# A nanobody against an Ounavirinae phage protein, change by change

A tyrosine sits on one of the target's strands, its broad aromatic ring offering a natural resting place for a binder's loops. The target is a phage protein from an unclassified member of the Ounavirinae, possibly just one domain of it, and the binder is a 115-residue nanobody.

Target sequence: MLSATEARLKSKAILESKYLGLQSEMQMSIDKAIENGDMTASIYGNFSSQGILHIEKVYTEAGYKVTKNSDLRGEKTITVNW

Starting nanobody: QVQLQESGGGLVQPGGSLRLSCAASGSVSKILATGWYRQPPGKQREWVATIYQFGTIRYADSVKGRFAISRDNAKNTVYLQMNDLKPEDTAVYYCNAKIADDESWGQGTQVTVSS

Backbone model:
């Protein structure tokens, strides 16, 4: 029988694995911005609401200011600033 | 600022092929996605295909399997290969570049599919 603590850890690991690709995109965008001497970086795409929330949480906890925007087609821009 | 120039449009018979080009200049390193849209005569502009900064590609259902988007980073150019063209593909085709909270549009190139 799983404890609630073990269940939460397993669920968190699933979410991190599910959105590893999205997090890699944001990290590549940040690395590119650093190389250019910029203090802002963005990614753009057809991201799920859960994926957006995951990225927002991860980067906010890491100390970034995170903003989001949607275009008329419903695709999302996620921007981080430092 | 990014400037976009489309080329490669023309007249083609049904079943034929065309390749459109979208050359980008200016702040090209800031581009998050490049896409193709089209406006058929008397209709609203509609999305066709997008290639994103890190290589993901998406197509509208109406063109899947017939159109292919690709990118040449050395030339800052995005291509739309259009195969098995149909009369309903007749439209002005526009290139669009997404840059953070803004976007740029080209002037458009006419594609006419007609017997």
């Amino acid at each position: 029988m799983l404890s609630a603590t073990e269940a939460r850890l397993k669920s968190k690991a699933i979410l991190e694995s599910k959105y590893l690709g999205l997090q890699s995109e944001m990290q590549m965008s940040i690395d590119k911005a650093i190389e250019n001497g910029d203090m802002t970086a963005s990614i753009y795409g057809n991201f799920s609401s859960q994926g957006i929330l995951h990225i927002e949480k991860v980067y906010t906890e890491a100390g970034y200011k995170v903003t989001k925007n949607s275009d008329l087609r419903g695709e999302k821009t996620i921007t981080v600033n430092w | 600022q990014v400037q976009l120039q489309e080329s490669g449009g023309g007249l083609v018979q049904p079943g034929g092929s065309l390749r459109l080009s979208c050359a980008a200049s200016g702040s090209v390193s800031k581009i998050l996605a490049t896409g193709w849209y089209r406006q058929p005569p008397g209709k609203q502009r509609e999305w066709v295909a997008t290639i994103y900064q890190f290589g993901t590609i998406r197509y509208a259902d109406s063109v899947k399997g017939r159109f292919a988007i690709s990118r040449d980073n050395a030339k800052n150019t995005v291509y739309l290969q259009m195969n098995d063209l149909k009369p309903e593909d007749t439209a002005v085709y526009y290139c669009n570049a997404k840059i953070a909270d803004d976007e740029s549009w080209g002037q458009g190139t006419q594609v006419t599919v007609s017997s």

Every structure and binding effect here is computed, and none is measured. Numbering is sequential along each chain, with no antibody scheme applied.

That tyrosine is the target's Y44, and the starting binder touches it with L32 and A33 in CDR1, Y52 in CDR2 and K98 in CDR3. The binder's F54 lies against a neighboring helix. Each variant is compared with the current lead, initially this starting design.

## 1. L32P

In the L32P variant, the predicted interaction with the target is greatly weakened. The binder's L32 rests on the target's S42 and Y44, but with proline the model cannot settle on a pose. Proline shortens the side chain and restricts the backbone, which CDR1 apparently tolerates poorly in this background.

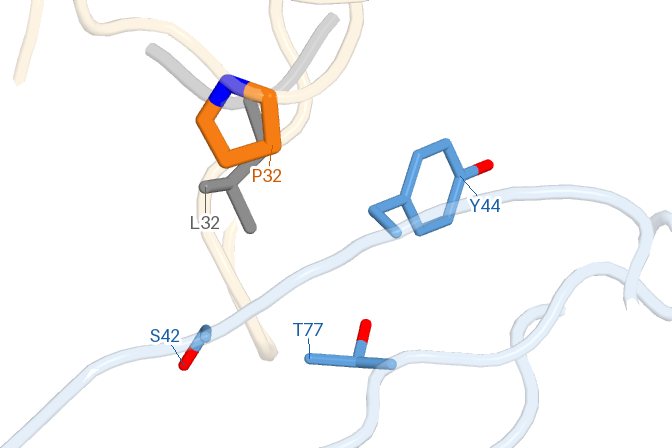
L32P overlaid on the lead's pose near target S42, Y44 and T77, with the old side chain gray, the new one orange and target residues blue. Here and below, any dashes link polar atoms that lie close in one sampled model; the text goes by what most predictions agree on, which may be fewer bonds.

## 2. A33T, F54S, T56F, R58L

Applied together, A33T, F54S, T56F and R58L are predicted to be highly detrimental to binding. No reliable complex emerges. Serine cannot cover the target's E25, M28 and S29 as F54 does, and leucine cannot replace R58's salt bridge to target E75. Either loss could matter, as could the extra bulk at binder positions 33 and 56.

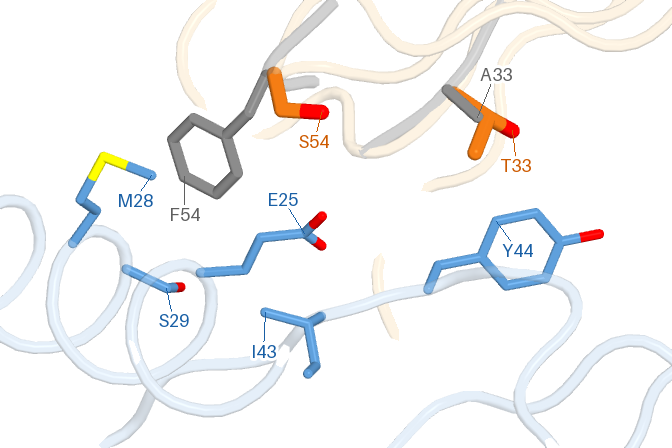
F54S and A33T overlaid on the lead's pose near target E25, M28, S29 and Y44.

## 3. S29K

S29K yields a far looser predicted binder. The backbone of the binder's S29 hydrogen-bonds to the target's K32, and with lysine here the docking becomes uncertain. A larger side chain may simply not fit, and pairing like charges could make matters worse.

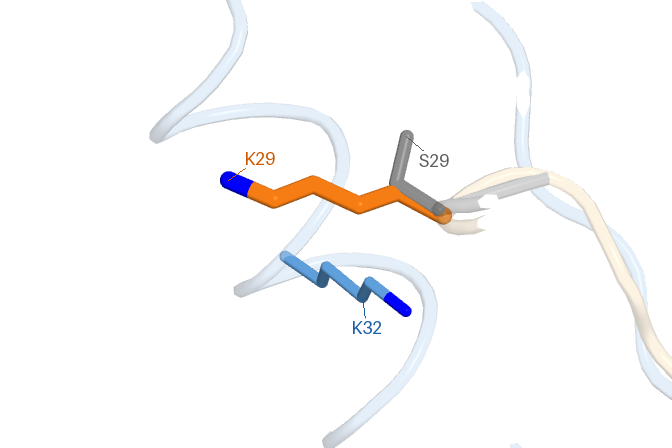
S29K overlaid on the lead's pose beside target K32.

## 4. S29Q, F54L, R58Y, K98Y

Once S29Q, F54L, R58Y and K98Y are made, the modelled interaction is severely undermined. The changes remove F54's ring from the target helix and the positive charge beside target E75, while altering the contacts at target K32 and Y44. With no dependable pose, their effects cannot be separated.

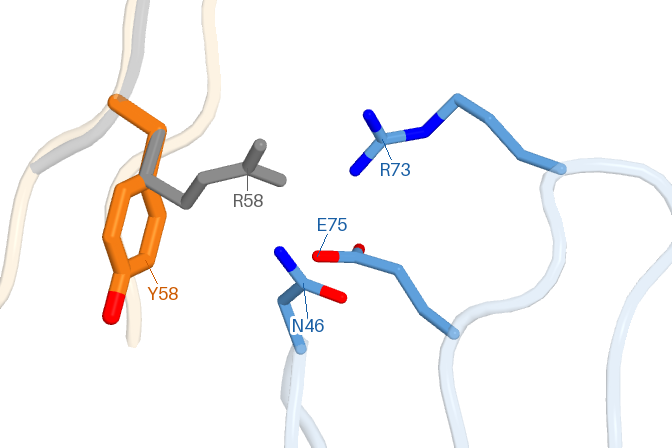
R58Y overlaid on the lead's pose near target N46, R73 and E75.

## 5. K30R, Y52K, I99T, A100P

With K30R, Y52K, I99T and A100P, the predicted interaction is strengthened. The binder's Y52 lay against target Y44 and G45 and hydrogen-bonded to E75. Lysine instead forms a salt bridge with target E25 and a hydrogen bond to the Y44 backbone, both well suited to its amino group.

In CDR3, P100 rests on target S42, replacing A100's backbone bond to T77. The binder's Q53 gains a bond to the S42 backbone, while F54 lets go of E25. R30 and T99 make no lasting contact. The new salt bridge is a plausible contributor, though no change is isolated. All four carry forward into the current lead.

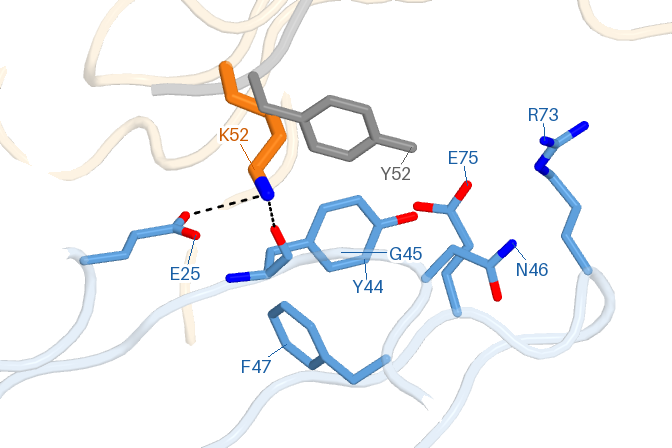
Y52K among target residues including E25, Y44, G45 and E75.

## 6. L32E, Q53F, F54Y, K98R

The combination of L32E, Q53F, F54Y and K98R is expected to harm binding badly. The model finds no convincing arrangement. Glutamate puts a charge where leucine lay on target S42 and Y44, and phenylalanine cannot make Q53's side-chain hydrogen bonds. The milder F54Y and K98R cannot be judged in this company.

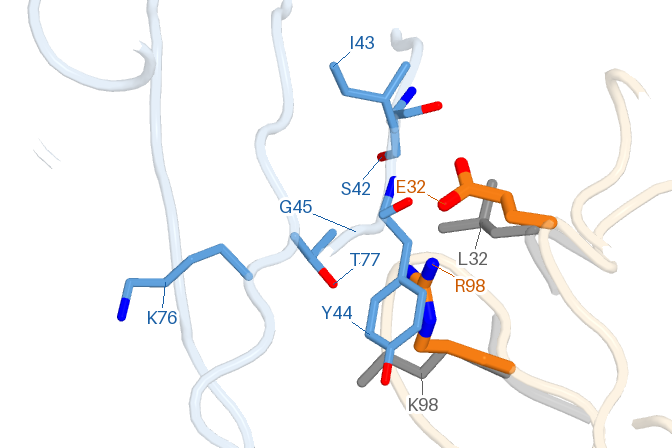
K98R and L32E overlaid on the lead's pose near target S42, Y44 and T77.

## 7. P100M

P100M gives a looser predicted binder. Methionine keeps proline's contact with target S42 and adds T40, and the binder's R58 regains its salt bridge to target E75. These contacts do not explain the decline. Perhaps proline's rigidity helps hold CDR3 in shape.

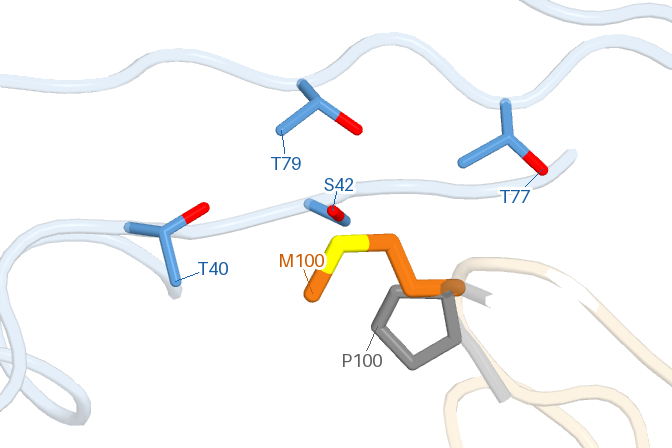
P100M beside target T40, S42, T77 and T79.

## 8. F54D, K98I, P100E

After F54D, K98I and P100E, the computed interaction is much weaker. No pose can be trusted. Aspartate is a poor chemical match for the target's greasy M28, isoleucine lacks K98's reach across target Y44, and glutamate gives up the proline ring beside target S42. Any of these could contribute.

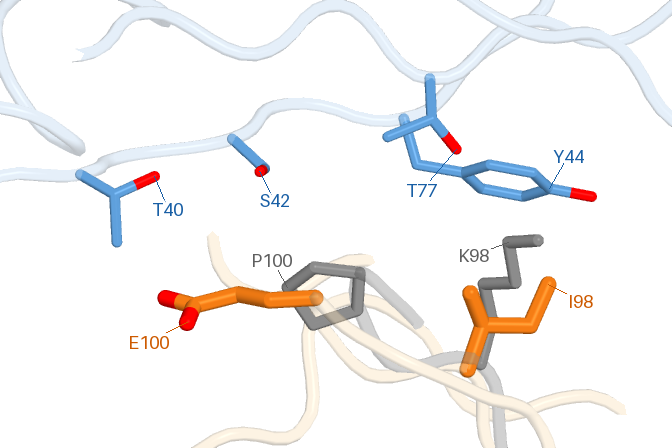
P100E and K98I overlaid on the lead's pose near target T40, S42, Y44 and T77.

## 9. S29D, F54L, P100R

In the S29D, F54L and P100R variant, predicted binding falls sharply. Aspartate might seem a good partner for the target's K32, but no clear complex forms to show such a pairing. The variant also loses the aromatic ring on target M28 and the proline on target S42.

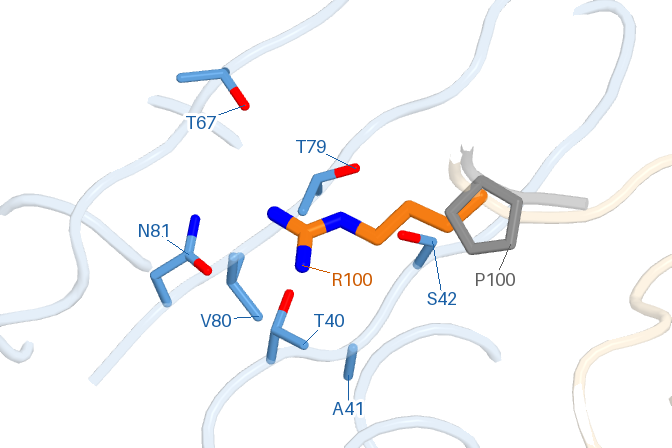
P100R overlaid on the lead's pose near target T40, S42, T79 and N81.

## 10. S29F, L32P, F54I, R58Y

Together, S29F, L32P, F54I and R58Y are predicted to be very damaging to binding. The binder's placement is unresolved. Its R58 has no regular contact in the current lead, so suspicion falls more on the changes facing the target's K32, Y44 and M28.

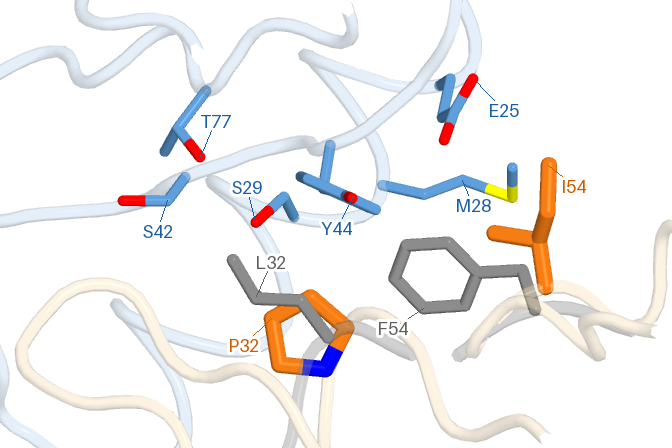
F54I and L32P overlaid on the lead's pose near target M28, S29, S42 and Y44.

## 11. L32P, I57T, D102G

L32P, I57T and D102G yield a far tighter predicted binder. P32 lies on target S42 and I43, where leucine touched S42 and Y44. T57 stays clear of the target, and G102 only grazes its N69.

Other contacts shift too. The binder's R30 now meets target N36 and forms a salt bridge with D38, and framework Y37 settles on target L72. The binder's Q53 and P100 lose their contacts with target S42.

The same proline fared badly in variants 1 and 10, so its effect appears to depend on the surrounding sequence. Removing D102's charge near the target's acidic D71 might also help. All three changes pass into the current lead.

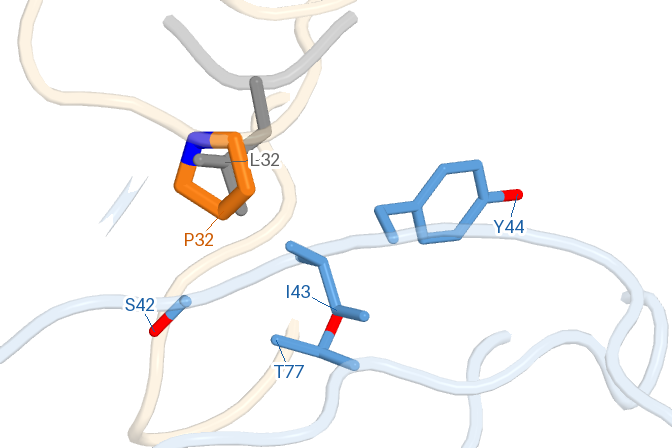
L32P beside target S42, I43, Y44 and T77.

## 12. P32L, Q53R, T56S, R58N

With P32L, Q53R, T56S and R58N in place, the modelled interaction is greatly undermined. Leucine returns to target S42 and Y44, and the binder's R30 and Y37 lose their recently gained contacts. R53 merely brushes the target's S29, to which glutamine hydrogen-bonded. N58 gives up the salt bridge the lead makes with target E75, and position 56 remains out of contact. This is consistent with P32 supporting the new arrangement, though the CDR2 losses could also explain it.

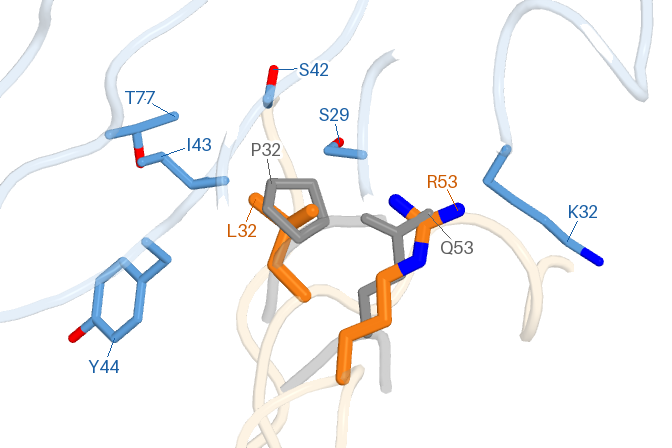
P32L and Q53R near target S29, K32, S42, I43 and Y44.

## 13. K52Y

In the K52Y variant, the predicted interaction is drastically weakened. Tyrosine cannot reproduce lysine's salt bridge to target E25, and the model no longer docks the binder reliably. Although tyrosine was accommodated in the starting design, this single change suggests that the current lead depends on lysine's charge and its bond to the target's Y44 backbone.

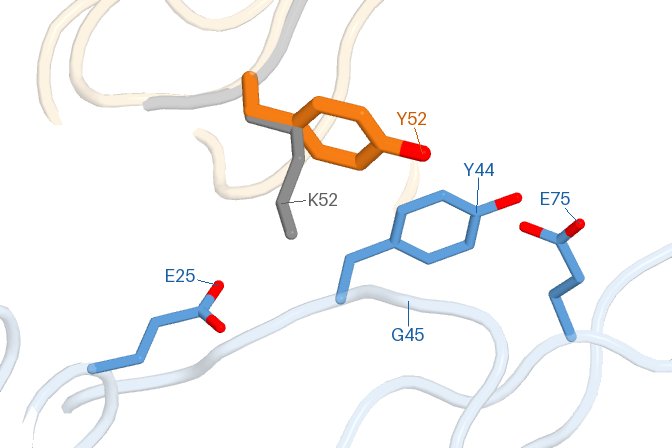
K52Y overlaid on the lead's pose near target E25, Y44, G45 and E75.

## 14. S29F, K52Y, G102T

Applied to this binder, S29F, K52Y and G102T are predicted to be strongly detrimental. Again the pose is uncertain. Binder positions 29 and 102 make little or no contact in the current lead, and losing K52 is enough by itself to give such a result, so little is learned about the other two.

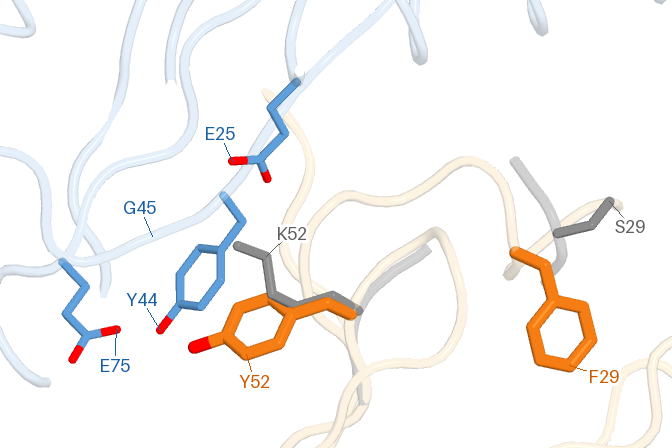
K52Y and S29F overlaid on the lead's pose, with target E25, Y44, G45 and E75.

## 15. F54T, K98R, G102A

F54T, K98R and G102A produce a much looser predicted binder, with no well-defined pose. Threonine is too small to span the target's M28, S29 and K32 as F54 does. K98 now lies on target Y44 and forms a salt bridge with D71, and arginine keeps that charge but changes its shape. G102A adds a methyl group near target N69.

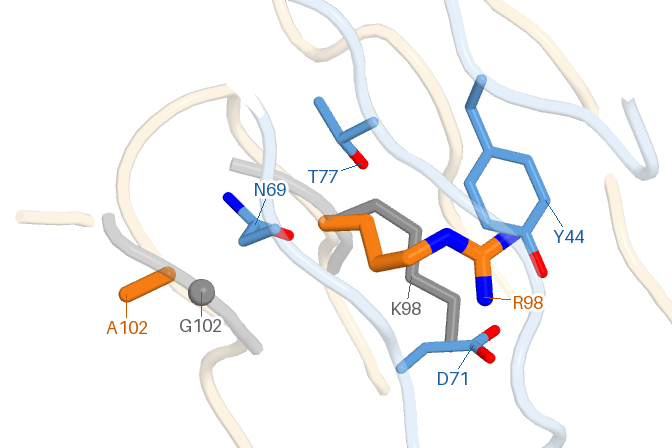
K98R and G102A overlaid on the lead's pose near target Y44, N69 and D71.

## 16. R30L

Once R30L is made, the computed interaction is strengthened. Arginine touched target N36 and formed a salt bridge with D38, whereas leucine nestles against D38 and T40. The binder's S29 now hydrogen-bonds to D38, P32 reaches target Y44, and Q53 recovers its bond to the target's S42 backbone. An exposed salt bridge can be worth little, and the shorter side chain may let CDR1 seat better. This variant becomes the current lead.

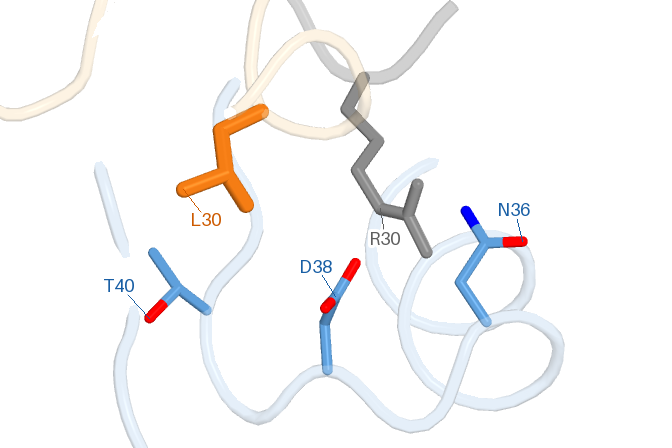
R30L beside target N36, D38 and T40.

## 17. G102A

In the G102A variant, predicted binding is essentially preserved. Like glycine, alanine only skims target N69, and a new backbone bond from the binder's D101 to N69 brings no clear gain. The current lead keeps glycine. This tolerance suggests that F54T or K98R drove the decline in variant 15.

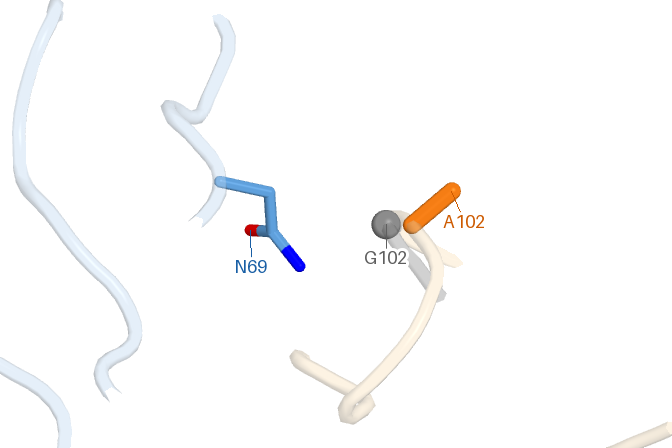
G102A beside target N69.

## 18. S29D, R58N, P100R

S29D, R58N and P100R together are expected to be very harmful to binding. No credible complex is found. Aspartate brings a like charge to target D38, where serine made a hydrogen bond. Asparagine forfeits the salt bridge to target E75, and arginine replaces a proline fitted against target T40 and T79.

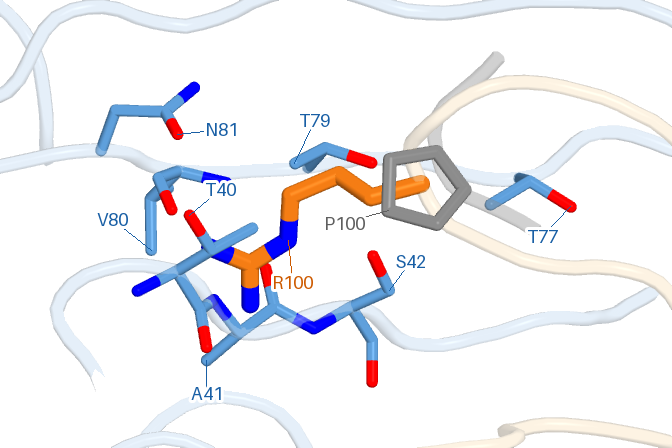
P100R overlaid on the lead's pose near target T40, S42, T77 and T79.

## What this target wants

The best design is variant 16, which carries K30L, L32P, Y52K, I57T, I99T, A100P and D102G. It has a confidently modelled interface and is predicted to bind far better than the start.

Final nanobody: QVQLQESGGGLVQPGGSLRLSCAASGSVSLIPATGWYRQPPGKQREWVATIKQFGTTRYADSVKGRFAISRDNAKNTVYLQMNDLKPEDTAVYYCNAKTPDGESWGQGTQVTVSS

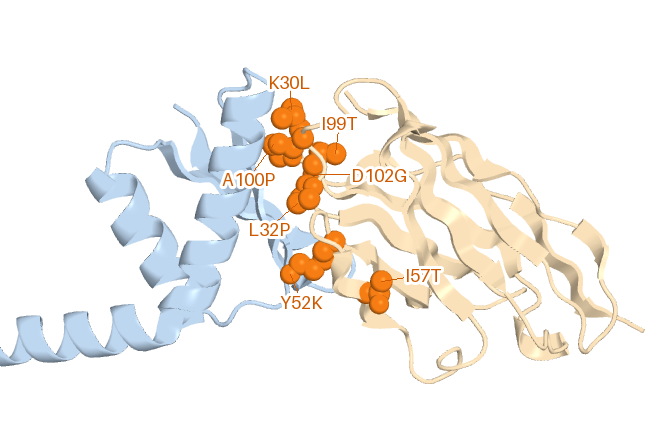
The final complex, with the target pale blue, the binder pale orange and side chains that differ from the start as orange spheres.

The predictions favor a binder that surrounds the target's Y44 with compact P32 and A33 and the long chain of K98, which also pairs with target D71. Single changes support lysine at binder position 52 for target E25, leucine over arginine at 30 beside target D38 and T40, and proline over methionine at 100. Position 102 accepts glycine or alanine, while proline at 32 is favored only in the right background.

Keeping the binder's aromatic F54 on target M28, polar Q53 by the target's S29 and S42, and positive R58 near target E75 also looks prudent, although these were only ever replaced alongside other changes. In the framework, Y37, W47 and W105 cover the target's L72 and R73.

The predictions argue against enlarging the binder's small S29, restoring tyrosine at 52, putting long or charged side chains at 100, and replacing several contact residues at once.